# Side-chain preferences of a minibinder against YbiA

The binder covers a surface of the bacterial N-glycosidase YbiA made of a helical stretch and neighbouring loops, where tryptophan, proline and small aliphatic side chains lie among polar and charged ones. The binder itself is a helical miniprotein of 64 residues. All structures and binding outcomes described here are computational predictions, and none has been measured.

Target sequence: MQQGNYSLQALQSAVKSGTQFKYLYFWGHQPSTNGVITASCFSQWWLSPFVVDGVTYATAEHWMMASKAQLFGDKQIIPQILSARTPAQAKSLGRQVKGFDQQLWQSRCFELVCEGNRHKFSQHPNLKEFLFNTKQRVLVEASPVDKIWGIGLAQDDPRAANPLLWDGQNLLGFALMEVRERLAAGG

Starting binder sequence: MLKIEDFTEYEVLLLAIFHDISFEDLKKSIKYFTPAEVAEELYYMKKYGGTEENIKRYYEKFEK

Modelled complex:
Amino acid sequence: MQQGNYSLQALQSAVKSGTQFKYLYFWGHQPSTNGVITASCFSQWWLSPFVVDGVTYATAEHWMMASKAQLFGDKQIIPQILSARTPAQAKSLGRQVKGFDQQLWQSRCFELVCEGNRHKFSQHPNLKEFLFNTKQRVLVEASPVDKIWGIGLAQDDPRAANPLLWDGQNLLGFALMEVRERLAAGG
Amino acid sequence: MLKIEDFTEYEVLLLAIFHDISFEDLKKSIKYFTPAEVAEELYYMKKYGGTEENIKRYYEKFEK
Repeated sequence: MQQGNYSLQALQSAVKSGTQFKYLYFWGHQPSTNGVITASCFSQWWLSPFVVDGVTYATAEHWMMASKAQLFGDKQIIPQILSARTPAQAKSLGRQVKGFDQQLWQSRCFELVCEGNRHKFSQHPNLKEFLFNTKQRVLVEASPVDKIWGIGLAQDDPRAANPLLWDGQNLLGFALMEVRERLAAGG
Repeated sequence: MLKIEDFTEYEVLLLAIFHDISFEDLKKSIKYFTPAEVAEELYYMKKYGGTEENIKRYYEKFEK
């Protein structure tokens, strides 16, 4: 079943037609001071070890960078990515992936990020429960720096409240909504 | 609060590559980062990410 309703174009079209949505904004990966799960768990950098085919990925960022390396055939960097002590290290190593092609990456990155987050949320019942409790909210990465995965605006920017004014694609938010739907359906 | 003037030209380039954003967008956004986050990002970019290839790719994408 195609899940294509989770895109900026689809959201903007619905808003233009008068549909009202509820939103949940997230940015940053700091855990709460009392250990309670918050929307920070949606960050690719949230510590959330999960296993795929016997390989452990410490965060969704490690998955994304390892998947990038695999996509382009840079097998030598994969062990370094997987052993990275922080998501910042993993991301920096991902900038070194040999054979990188921007067009191919752009065509494949959304589904790769969906797949990593499906494993993350299915293997952590407390994170899965948090994701389901967002109900039908539009999940929004209010990143002032990321125009691909986030909206290019911090939450305190008035434009963040209006999807017609976003400065980014919000692909992480839509990927999380895709995962929410797939996991609810048993997938 | 961090400002672009707190960094060398090379450090600004490394942060821009790390975040995959223009110099203009980095200048607007730097205030949202903590010093600890930026120090870590610079540490790894100086170690891994400041290659001639990455610098060339960055300028081809954003500034030239």

Each step modifies the reference, meaning the best design so far, and is compared with it.

## Contacts with the target's loops and helical stretch

Step 1 changes the binder's D to S at position 20, Y to N at position 32 and F to L at position 33, and predicted affinity falls sharply. In the reference, Y32 on helix 2 lies against target W27, P144 and A154, loop residue F33 meets target W27 and V145, and D20 only grazes target R95. The variant cannot be placed reliably on the target. Losing both rings beside W27 is a plausible cause, although no substitution is isolated.

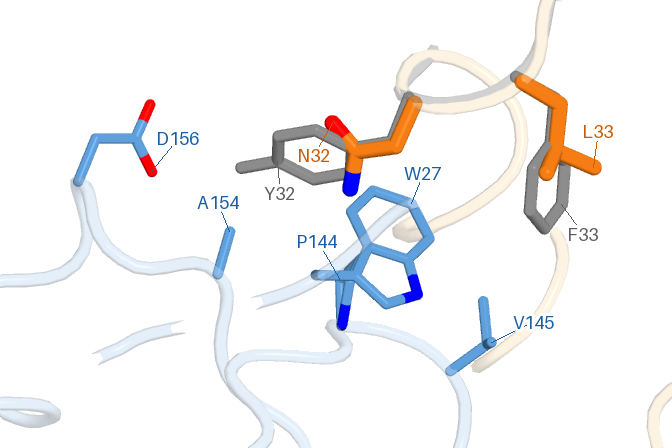
Y to N at position 32 and F to L at position 33 are overlaid on the reference pose, with old side chains gray, new ones orange, and target W27, P144, V145, A154 and D156 blue. Dashes in these pictures mark polar contacts in a single prediction; the text follows the consensus of the predictions, so the two can differ.

Step 2 combines E to S at position 40, E to K at position 41 and R to L at position 57, with a strongly negative predicted effect. Binder E40, on helix 3, normally hydrogen bonds to target T86 and rests against T86 and A88. Binder E41 only brushes target W45, as R57 on helix 4 does target R95 and F100. No dependable binding mode emerges, perhaps partly because serine is too short to replace E40.

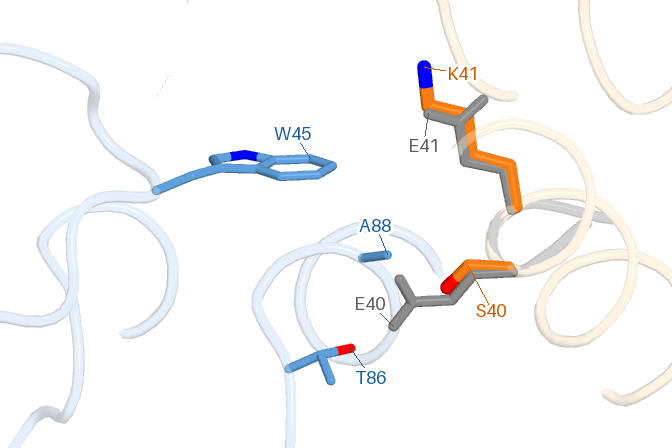
E to S at position 40 and E to K at position 41 are overlaid on the reference pose near target W45, T86 and A88.

Step 3, I to V at position 21, is predicted to be beneficial. This binder loop residue contacts target V145 in either form, and binder H19 now settles against V145 too. Removing a methyl group may let the neighbouring histidine approach while preserving the hydrophobic contact. V21 is carried forward in the new reference.

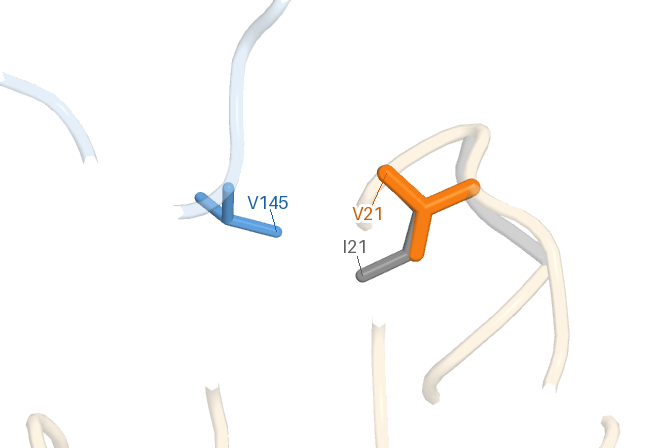
I to V at position 21 is shown beside target V145.

Step 4 introduces D to N at position 20, E to D at position 40 and Y to K at position 44, which together are predicted to destabilize the complex severely. The reference sets Y44 of helix 3 against target A88 and Q89, next to the hydrogen bond from binder E40 to target T86. The variant's placement is uncertain. Aspartate has less reach than glutamate and lysine lacks a flat packing face, so either could contribute, as could the lost charge at position 20.

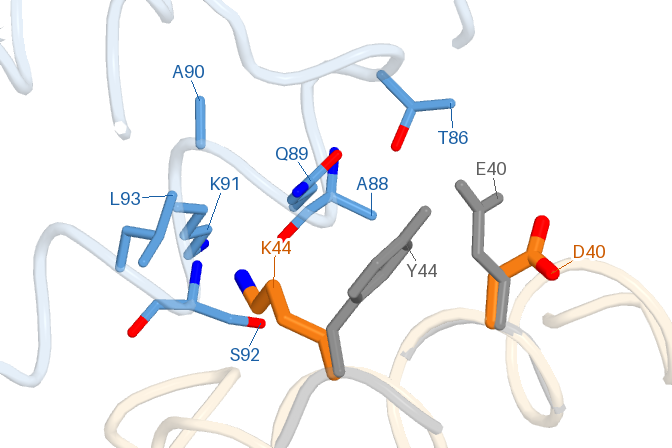
Y to K at position 44 and E to D at position 40 are overlaid on the reference pose near target T86, A88 and Q89.

In step 5, H to F at position 19, predicted affinity falls. Both rings reach from helix 1 to target V145, so the contacts do not explain why the more hydrophobic one fares worse.

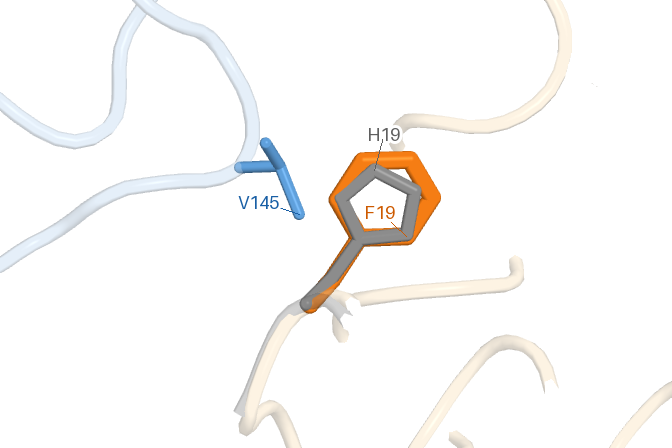
H to F at position 19 is shown with target V145.

## The patch around target W45 and A88

Step 6 makes F to A at position 18, E to M at position 40 and E to L at position 41, a set predicted to be highly deleterious. In the reference, F18 on helix 1 nestles against target W45, A88 and K91, with backbone hydrogen bonds to K91 and R95. Alanine removes that ring, and methionine is a poor substitute for binder E40 as a hydrogen-bond partner. Either loss might account for the lack of a well-defined complex.

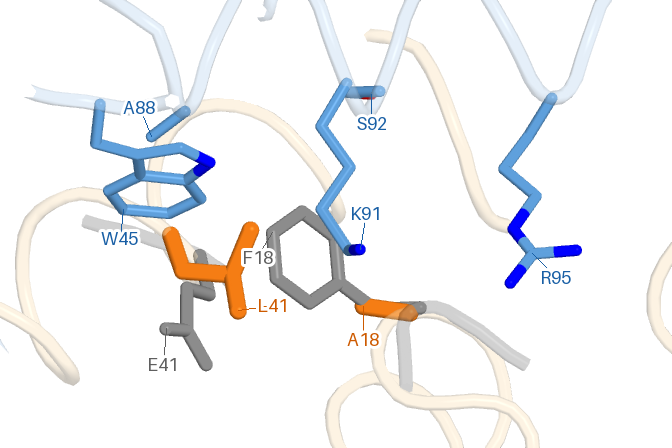
F to A at position 18 and E to L at position 41 appear with target W45, A88, K91, S92 and R95.

Step 7 brings I to M at position 17, F to M at position 18 and D to N at position 20, and predicted affinity falls steeply. The backbone hydrogen bonds survive, and M18 touches the same target residues as F18. Binder N20 skims target R95 and I148, while binder S29 loses contact with target V145. Flexible methionine may fill the patch less well than a rigid ring, but the modest contact changes leave the size of the drop unexplained.

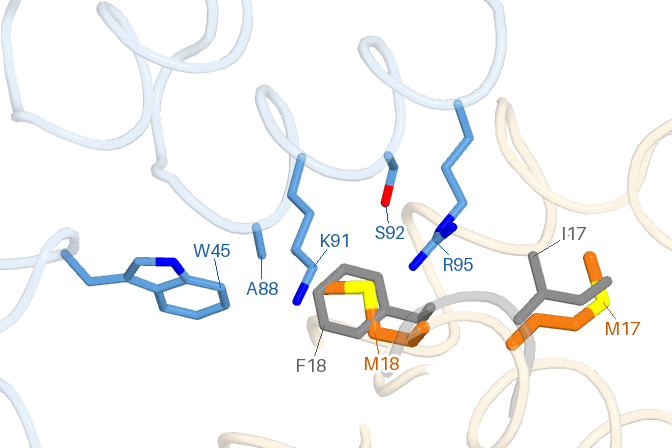
F to M at position 18 and I to M at position 17 appear with target W45, A88, K91, S92 and R95.

## The loop surface at target W27 and P144

Step 8, Y to H at position 32, is predicted to be roughly neutral. The current reference's tyrosine contacts target W27, P144 and A154 and hydrogen bonds to target D156. Histidine retains only W27 and P144, which suggests that the other interactions are dispensable. The reference keeps Y32.

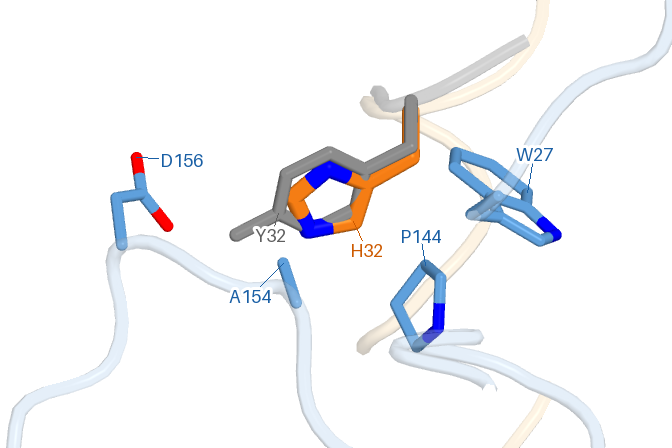
Y to H at position 32 is shown among target W27, P144, A154 and D156.

For step 9, Y to L at position 32, the predicted effect is strongly negative. Leucine retains target P144 alone, and binder H19 and S29 both lose their contact with target V145. Taken with the histidine result, this suggests that an aromatic ring against target W27 helps seat this side of the binder.

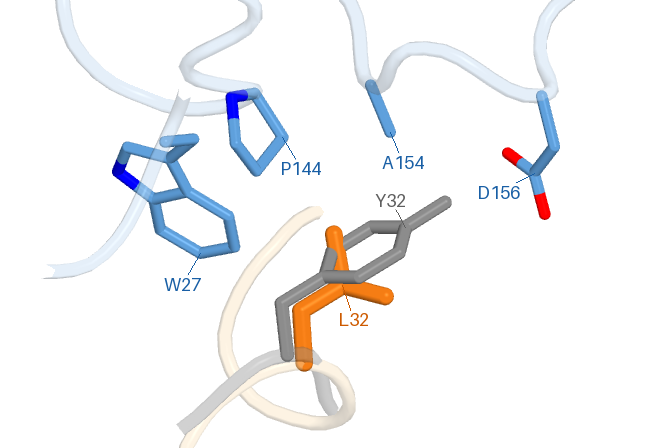
Y to L at position 32 is shown among target W27, P144, A154 and D156.

## The faces of binder helices 1, 2 and 3

Step 10, Y to F at position 48, is predicted to destabilize the complex. On helix 3, tyrosine hydrogen bonds to target Q89 and lies across target S92, L93 and Q96. Phenylalanine keeps just the L93 contact and the backbone hydrogen bond to Q96. The hydroxyl probably both supplies a polar interaction and positions the ring.

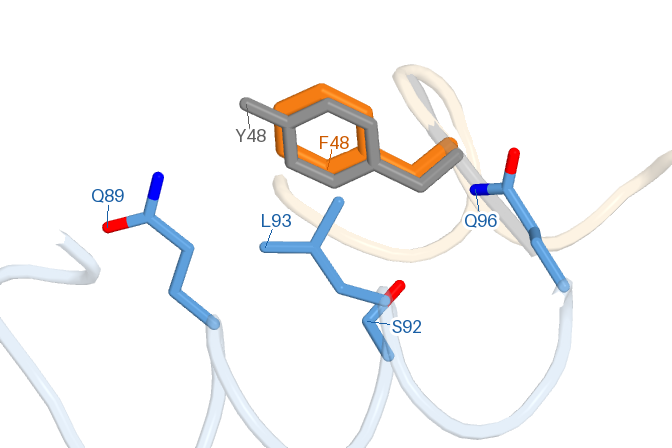
Y to F at position 48 appears beside target Q89, S92, L93 and Q96.

Step 11 joins F to Y at position 18, D to N at position 25 and E to L at position 40, and predicted affinity falls a long way. Neutral asparagine cannot maintain the salt bridge from D25 on helix 2 to target K147, and leucine's side chain cannot hydrogen bond to target T86. Tyrosine adds a hydroxyl to the ring beside target W45. With no trustworthy geometry for the variant, these possible costs cannot be separated.

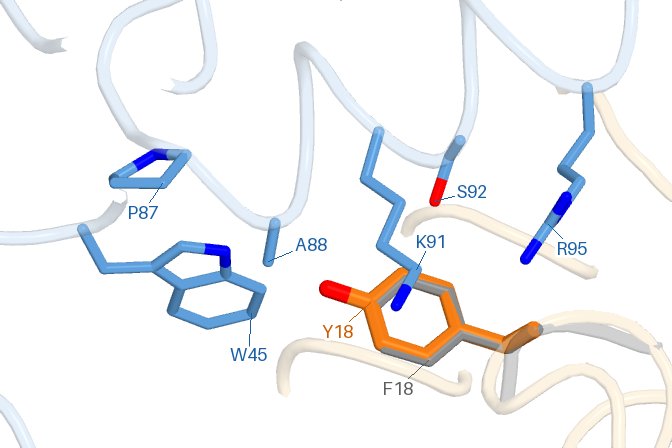
F to Y at position 18 is overlaid on the reference pose near target W45, A88, K91 and R95.

Step 12, S to F at position 29, is predicted to be deleterious. Both side chains touch target P144 and V145 from helix 2. The ring gains no new partner and may be too bulky for this close approach.

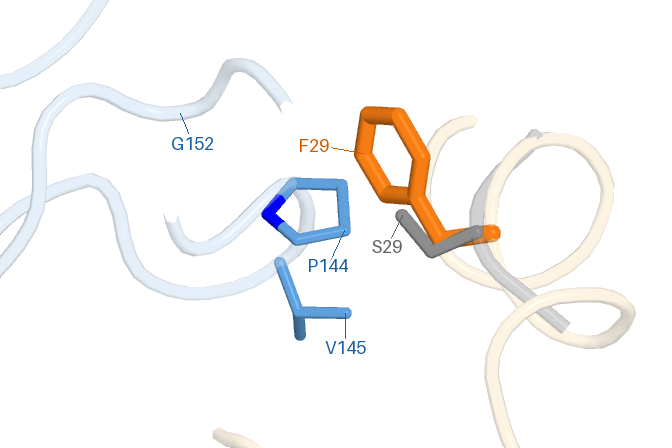
S to F at position 29 is shown with target P144, V145 and G152.

Step 13 makes F to Y at position 18, D to E at position 25 and E to R at position 41, with a large negative predicted effect. The variant finds no convincing placement. Glutamate preserves the charge facing target K147 but lengthens the side chain, and arginine reverses the charge near target W45 and S92. Binder Y18 recurs from step 11, which casts suspicion on it without isolating it.

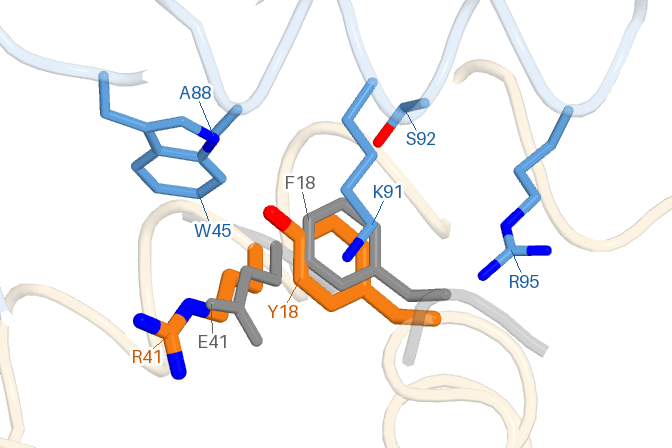
F to Y at position 18 and E to R at position 41 appear with target W45, A88, K91, S92 and R95.

Step 14, M to Y at position 45, is predicted to destabilize the complex greatly. On binder helix 3, tyrosine keeps methionine's contact with target S92 and also reaches target R95. However, binder N54 loses its hydrogen bond to the R95 backbone, and binder S29 parts from target V145. The larger side chain may shift the binder, gaining a local contact at the expense of others.

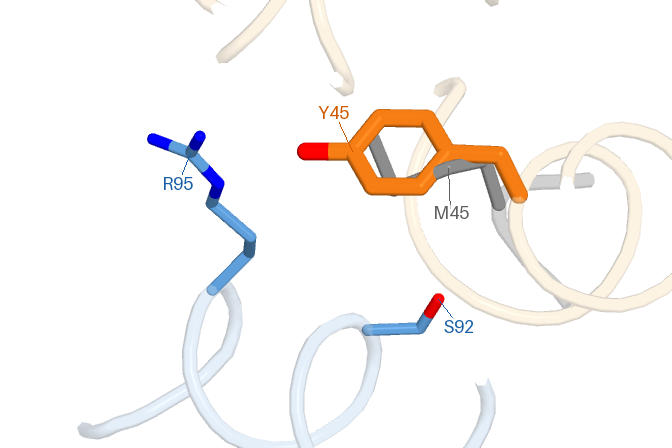
M to Y at position 45 is shown beside target S92 and R95.

Step 15 combines F to A at position 23, S to A at position 29 and E to Y at position 41, and predicted affinity rises. Where glutamate only grazes target W45 and S92, Y41 lies against target W45 and A88, the patch also used by binder F18. Binder A29 keeps the contacts with target P144 and V145, and position 23 on helix 2 has no persistent target contact in either form. The added aromatic packing is a plausible contributor, but the gain belongs to the set, and all three substitutions are carried forward.

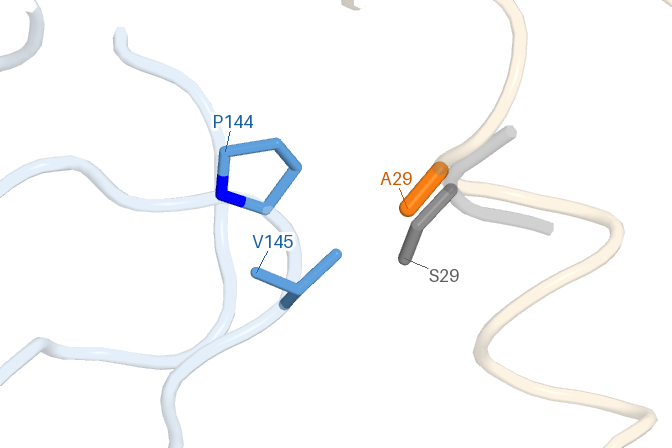
S to A at position 29 is shown with target P144 and V145.

## The whole interface

The best design is that of step 15, carrying V21, A23, A29 and Y41. Its predicted affinity is far above that of the starting binder, and its interface is modelled with confidence.

Final binder sequence: MLKIEDFTEYEVLLLAIFHDVSAEDLKKAIKYFTPAEVAEYLYYMKKYGGTEENIKRYYEKFEK

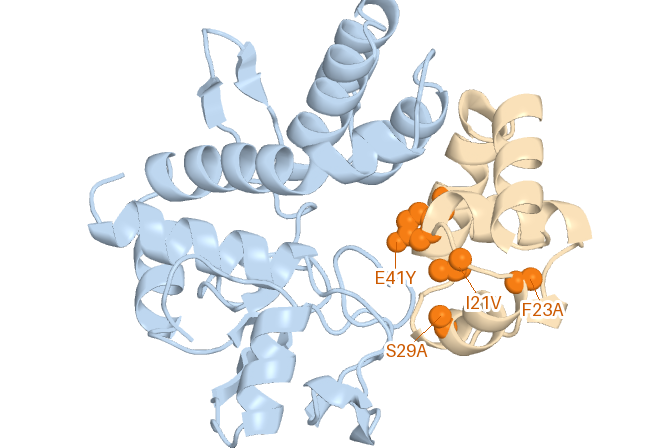
The final complex has the target in pale blue and the binder in pale orange, with side chains that differ from the start as orange spheres.

The predictions favor aromatic binder residues against the target's tryptophans: F18 and Y41 at W45 and A88, and F33 with tyrosine or histidine at position 32 beside W27. Along the target's helical stretch, they prefer binder Y48 with its hydroxyl and methionine over tyrosine at position 45. Around target V145, they favor binder H19, V21 and a small residue at position 29.

The best design also retains Y44 against target A88 and Q89, the acids D25 and E40 facing target K147 and T86, and hydrogen bonds from I17, F18 and N54 to target R95. Support for binder positions 18, 25, 33, 40, 41 and 44 rests on contacts and combined substitutions, so it is less certain. The clearest predicted liabilities are leucine at position 32 and tyrosine at position 45, followed by phenylalanine at position 19, 29 or 48.